# A nanobody against an Oscillibacter LPD16 domain-containing protein

A phenylalanine on a helix, flanked by charged residues, was the landmark of this site on an LPD16 domain-containing protein from an uncultured Oscillibacter species. All structures and binding outcomes described here were computational estimates, and none was measured.

Target sequence, possibly one domain of the protein: AEQAAWKIGWNAYLAVECGAGHWDYHLYDEKFNETKSGELEVVGCSINEVRDMVLFENKLERRSMTPTDHGMLMEKAAMREQEAQAEKRESVLGQLSALKSGQKDKPSPAPEKKHREESR

Starting nanobody: QVQLVETGGGLVQAGGSLRLSCAASGNIFIIYTMGWFRQAPGKQRELVAAILRDETNYYADSVKGRFTISRDNTKGSVYLQMNSLKPEDTAVYYCAAGVKKSPNKTEGYWGRGTQVTVSS

Backbone model:
């Protein structure tokens, strides 16, 4: 299936793949976090025109784009997604630990009061 | 369902001006993106100028300062004022529109094109 990818300036990546009756696209930041994905259904477009339509709709600068390897981008993105899921699990565990230790605090409405700082 | 019809093309001498118009029909109030592509003989079709509903616009470097895009959201129309025309602007100019079917799905539409010929 037809596919391509580009680095967009210093801070984004775009991947495009031909799907059944539409084009799929994914946008990533410079650290390979997915920032958006979607579909573009349009007849009679080349993959480069699909790229340009996606870039404009997302207000990304086309002058600075450089082709890059689609498979390598998707691999980096998959690795980053796995890393982000692990970070999310660790954050949830940390929040649960804080709940166990912070049961007695009462919020102070205005100045000071009191809350946080008075017990653990 | 959106249909696009371009008008305003023709033959003009270098240094002259033309104004292209594109009228949308159908459900014009869901059009998010409108713009102009052009295709010179033997070349790939390229984005020339585009405008979002909020009137954010974009111009290719080759036309910046000479072309002005505008739109009338109540009529579903987009316009391209082309000044200081050069022979290299000779092309078929296509109107394009993008319709958001959902936040992550865009349906694209093309006009049939209008010929612009700039003689030296």

Residues are numbered sequentially along each chain, not by an antibody scheme.

That landmark, the target's Phe56, was met by the nanobody's Thr33, Ala50, Leu52 and Tyr58, while binder Asp54 formed a salt bridge with nearby target Lys59. CDR3 ran along a target strand, where binder Asn104, Thr106 and Gly108 made backbone hydrogen bonds with Glu39 and Glu41. The framework took part too: Phe37 and Trp110 lay against the target's Met53, and Arg45 paired with its Glu49. Each variant was compared with the incumbent, the best design up to that point.

## Arginine in place of Glu107

With arginine in place of the binder's Glu107, predicted binding was improved. The original glutamate in CDR3 had sat close to the target's Glu41, putting like charges together. Arginine packed against Glu41 and formed a salt bridge with it, and elsewhere binder Lys64 no longer lay near target Arg63. Relief of charge repulsion probably accounted for the gain. This variant became the incumbent.

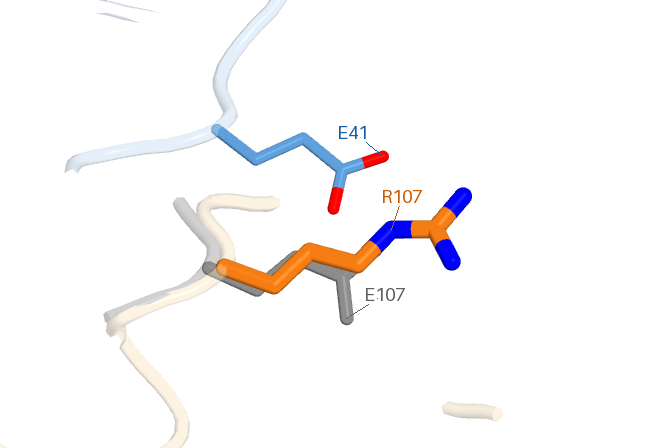
Arginine in place of Glu107, with the old side chain in gray, the new one in orange and the target's Glu41 in blue. Each close-up shows one of several predicted models, with close polar atoms joined by dashes; only those that persist from model to model count as bonds in the text.

## Proline in place of Gly108

Proline in place of Gly108 in CDR3 brought a large predicted loss, and no reliable binding pose emerged. The glycine had hydrogen-bonded to the backbone of target Glu41. Proline has no amide hydrogen to donate and restricts the backbone, so it probably could not adopt the geometry that glycine allowed. Gly108 stayed.

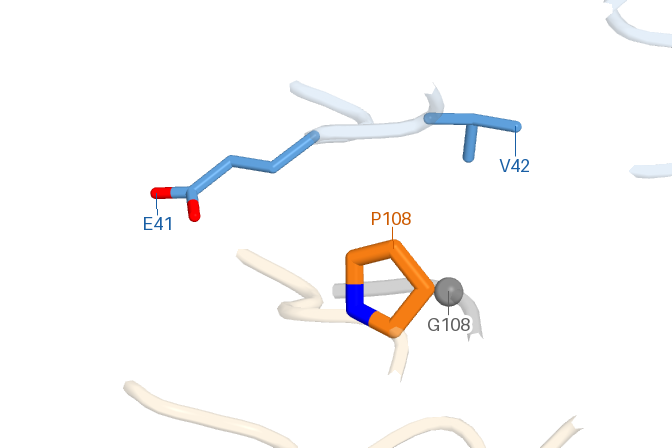
Proline in place of Gly108, beside the target's Glu41 and Val42.

## Aspartate in place of Asn104, glycine in place of Lys105

Combining aspartate in place of Asn104 with glycine in place of Lys105 made a much poorer predicted binder, with no dependable placement on the target. In the incumbent, Asn104 bonded to the backbone of target Glu39 and Lys105 packed against that residue. The pair made CDR3 more negative beside an acidic strand, and probably more flexible. Either replacement could have been responsible, and neither was kept.

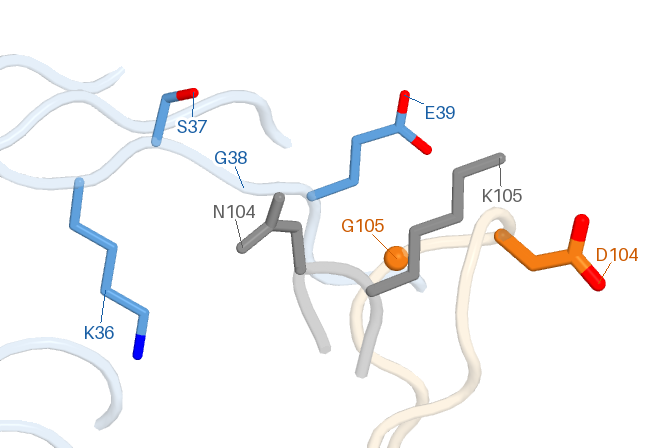
Aspartate in place of Asn104 and glycine in place of Lys105, laid onto the incumbent's pose near target residues Lys36 to Glu39.

## Glutamine in place of Ile51

Glutamine in place of Ile51 left predicted binding essentially unchanged. Both side chains only grazed the target's Phe56, so this CDR2 position seemed to contribute little directly. The incumbent kept its isoleucine.

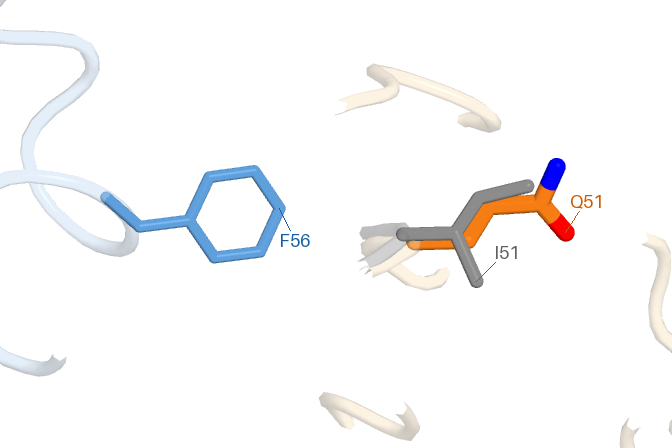
Glutamine in place of Ile51, near the target's Phe56.

## Alanine in place of Arg107

Alanine in place of Arg107 performed about as well as the incumbent in silico. The salt bridge and packing with target Glu41 were gone, leaving only a glancing contact. This suggested that the earlier gain had come mainly from removing the glutamate, with the new ion pair adding little. Exposed salt bridges are often worth little because water solvates both partners well. Arginine was retained.

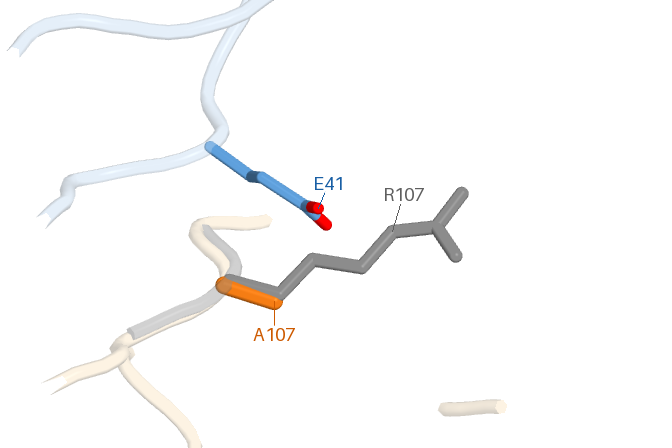
Alanine in place of Arg107, next to the target's Glu41.

## Arginine in place of Thr106

Predicted affinity fell with arginine in place of Thr106. The backbone bonds to target Glu39 and Glu41 survived, and arginine reached Glu57 to form a salt bridge. However, it gave up threonine's packing on Leu40 and brought its positive charge near the target's Lys36. Binder Thr33 also lost a hydrogen bond to Glu57. A compact side chain resting on Leu40 apparently suited this spot better, and threonine remained.

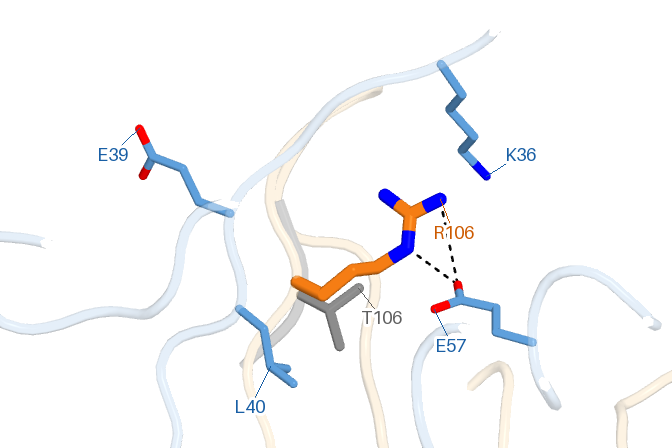
Arginine in place of Thr106, among the target's Lys36, Glu39, Leu40 and Glu57.

## Lysine in place of Arg107, threonine in place of Gly108

The variant with lysine in place of Arg107 and threonine in place of Gly108 underperformed badly in silico, and its pose could not be trusted. Both original residues had engaged target Glu41, one by its side chain and the other by its backbone. Lysine conserved the charge at a position that had tolerated alanine, so suspicion fell on threonine, whose branched side chain may not have fitted. The pairing left that unproven, and both were discarded.

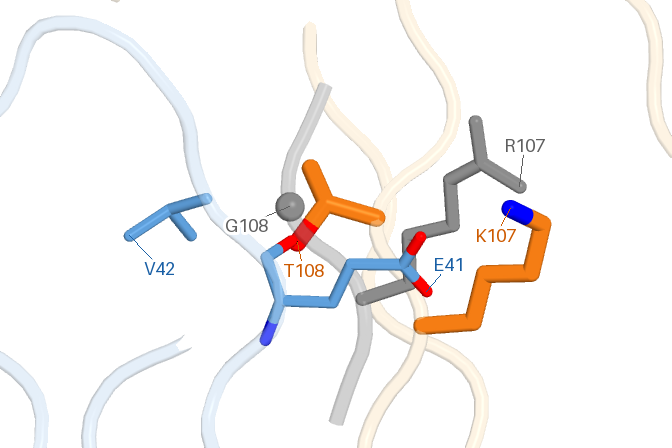
Lysine in place of Arg107 and threonine in place of Gly108, by the target's Glu41 and Val42.

## Isoleucine in place of Thr56 and of Asn104

Predicted binding was sharply reduced by isoleucine in place of both Thr56 and Asn104. Binder Ile56 packed on target Lys59, which threonine had only brushed in the incumbent, and Ile104 preserved the backbone bond to Glu39. Binder Lys64 came close to the like-charged target Arg62, but these contacts hardly explained so large a loss. Neither isoleucine could be singled out, and the incumbent stood.

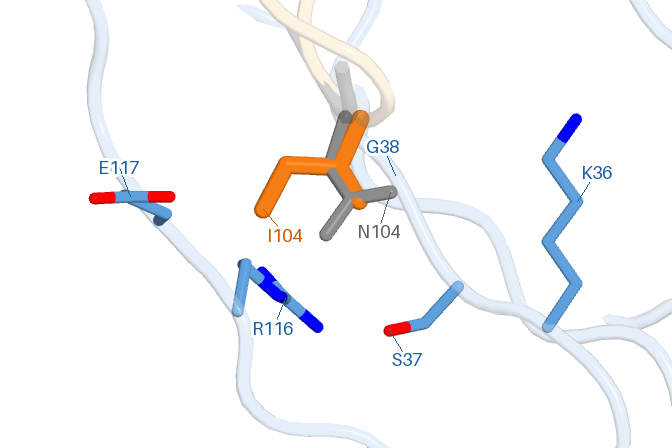
Isoleucine in place of Asn104, near the target's Lys36, Ser37 and Gly38.

## Glutamine in place of Asn57, phenylalanine in place of Tyr58

Glutamine in place of Asn57, together with phenylalanine in place of Tyr58, gave a poorer predicted binder. Binder residue 57 still made only marginal contact with the target's Phe56, and the ring at 58 still packed against it. The contacts offered no explanation, and these CDR2 replacements were dropped.

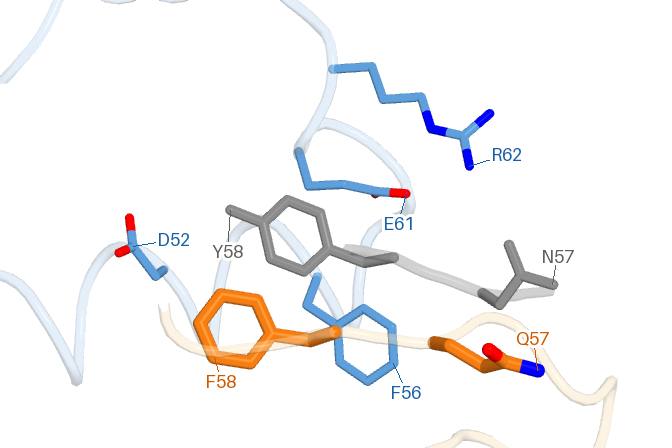
Glutamine in place of Asn57 and phenylalanine in place of Tyr58, with the target's Asp52, Phe56, Glu61 and Arg62.

## Serine in place of Tyr32, lysine in place of Ala50

With serine in place of Tyr32 and lysine in place of Ala50, predicted affinity fell steeply and no convincing complex formed. Tyr32 in CDR1 had scarcely reached target Glu57, whereas Ala50 in CDR2 sat directly against Phe56. A long, charged lysine could plausibly have crowded that nonpolar contact, though losing the tyrosine might also have unsettled CDR1. Neither was carried forward.

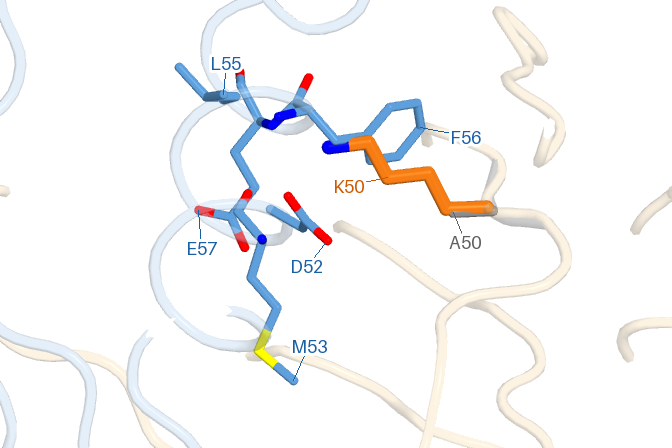
Lysine in place of Ala50, laid onto the incumbent's pose near the target's Asp52, Met53, Phe56 and Glu57.

## Tyrosine in place of Arg107, arginine in place of Gly108

A large predicted loss followed tyrosine in place of Arg107 and arginine in place of Gly108. The incumbent's grip on target Glu41 gave way to an uncertain pose. Proline, threonine and arginine at binder position 108 had now all coincided with this result, suggesting a need for glycine's small size or backbone freedom, although only proline was tested alone. The incumbent was unchanged.

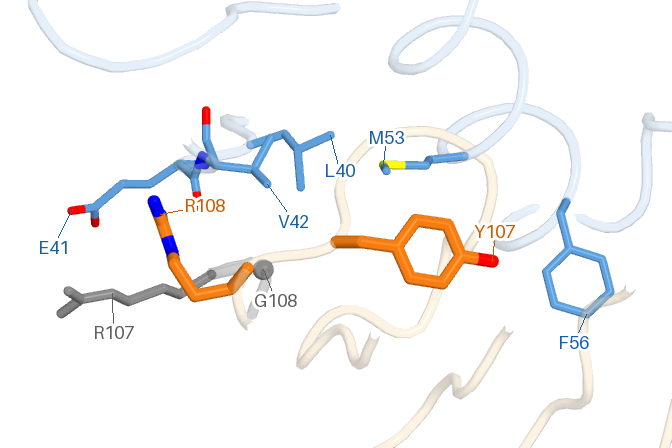
Tyrosine in place of Arg107 and arginine in place of Gly108, laid onto the incumbent's pose near the target's Leu40, Glu41, Val42, Met53 and Phe56.

## Glycine in place of Thr106

Glycine in place of Thr106 greatly reduced predicted binding and left no credible pose. Glycine could in principle have made the same backbone bonds to target Glu39 and Glu41, but it had no side chain to rest on Leu40. Threonine's branching also favors an extended backbone, so it probably helped hold CDR3 in shape for strand pairing. It was kept.

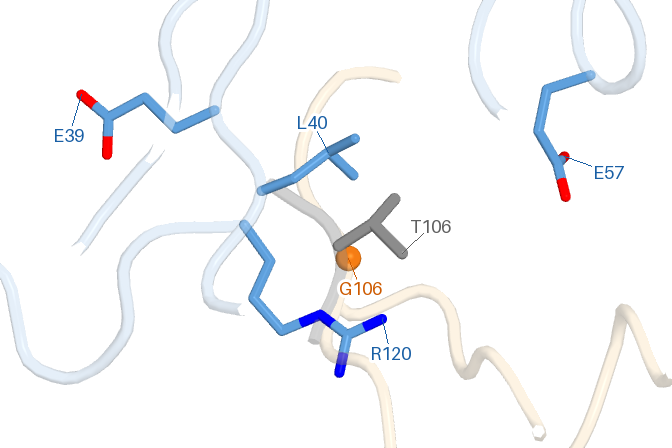
Glycine in place of Thr106, with the target's Glu39, Leu40 and Glu57.

## Tyrosine in place of Thr56, leucine in place of Asn57

Tyrosine in place of Thr56 and leucine in place of Asn57 produced a large predicted gain. Where threonine had skimmed the target's Phe56 and Lys59, tyrosine packed on both, while leucine remained as peripheral as asparagine. Binder Leu47 also settled against target Asp52, and binder Lys100 against Glu57, which lost its hydrogen bond from Thr33.

A broad aromatic ring suits both a phenylalanine and the hydrocarbon stem of a lysine. Tyrosine was therefore the likelier contributor, but no variant separated it from leucine. Both joined Arg107 in the new incumbent.

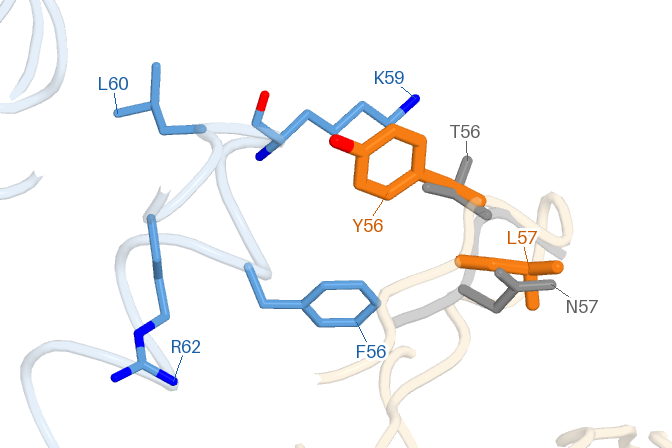
Tyrosine in place of Thr56 and leucine in place of Asn57, near the target's Phe56, Lys59, Leu60 and Arg62.

## Histidine in place of Thr106

Histidine in place of Thr106 underperformed the new incumbent in silico. It preserved the backbone bonds to target Glu39 and Glu41 and a hydrogen bond to Glu57, but lost threonine's packing on Leu40 and Glu57. Binder Thr33 picked up contacts with Glu57, while Lys100 and Leu47 lost their packing. As with arginine, polar contacts seemed not to make up for a looser fit, and threonine stayed.

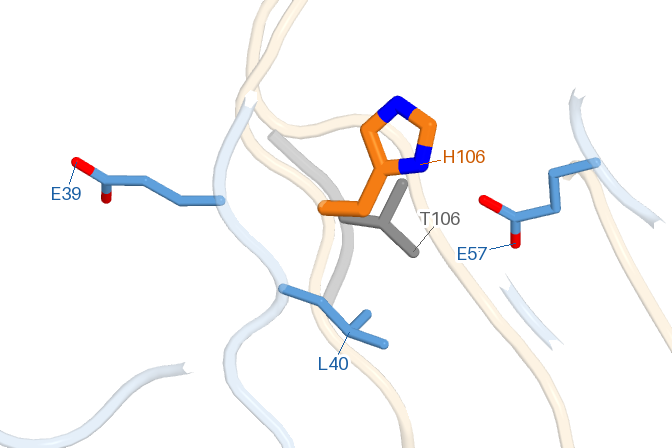
Histidine in place of Thr106, beside the target's Glu39, Leu40 and Glu57.

## Glycine in place of Tyr58

Predicted affinity held roughly steady with glycine in place of Tyr58. The tyrosine had packed on target Phe56 and Arg62 and hydrogen-bonded to the latter, and glycine did none of this. Binder Tyr56, however, gained packing and a hydrogen bond with target Glu61, which may have compensated. The ring at 58 thus looked dispensable in this background, though the incumbent kept it.

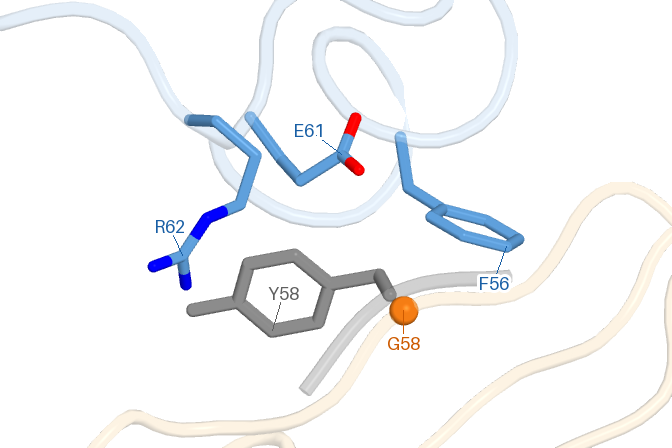
Glycine in place of Tyr58, with the target's Phe56, Glu61 and Arg62.

## Threonine in place of Gly98, histidine in place of Thr106

Threonine in place of Gly98, paired with histidine in place of Thr106, left predicted binding about level with the incumbent. Histidine again missed target Leu40. Gly98 had made no consistent contact, but threonine packed on Glu57 and hydrogen-bonded to it, and binder Thr33 and Leu52 also engaged that glutamate. Since histidine alone had caused a predicted loss, Thr98 appeared to offset it. Thr98 was not tested alongside Thr106, and the pair was not adopted.

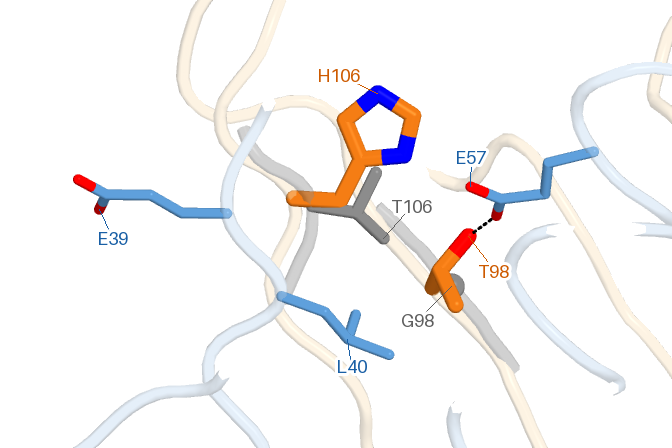
Threonine in place of Gly98 and histidine in place of Thr106, near the target's Glu39, Leu40 and Glu57.

## What this target wants from a binder

The best design carried Tyr56, Leu57 and Arg107. It was a far better predicted binder than the starting nanobody, with a confidently modelled interface.

Final nanobody: QVQLVETGGGLVQAGGSLRLSCAASGNIFIIYTMGWFRQAPGKQRELVAAILRDEYLYYADSVKGRFTISRDNTKGSVYLQMNSLKPEDTAVYYCAAGVKKSPNKTRGYWGRGTQVTVSS

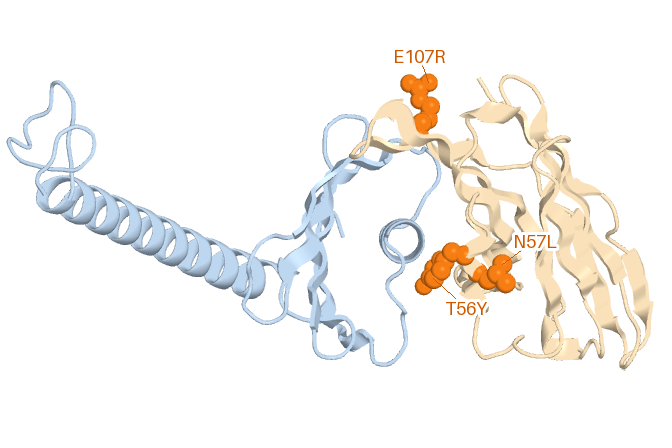
The whole final complex, with the target in pale blue, the binder in pale orange and the side chains that differ from the start as orange spheres.

Along the target's Glu39 to Glu41 strand, the predictions favored a CDR3 that paired backbone to backbone, with compact Thr106 resting on Leu40 and glycine at 108. At binder position 107, arginine and alanine served about equally, and the thing to avoid was a negative charge facing Glu41.

Around the target's Phe56 and Lys59, the predictions favored binder Tyr56, introduced together with Leu57, while small Ala50 looked safest left alone. Ile51 tolerated glutamine, and Tyr58 could be removed once Tyr56 and Leu57 were present. The framework contacts of Phe37, Arg45 and Trp110 with target Glu49 and Met53 were still present in the best design but were never varied. Overall, the predictions favored close packing and intact strand pairing over added salt bridges, and disfavored the variants that replaced Gly108, Asn104 or, on its own, Thr106.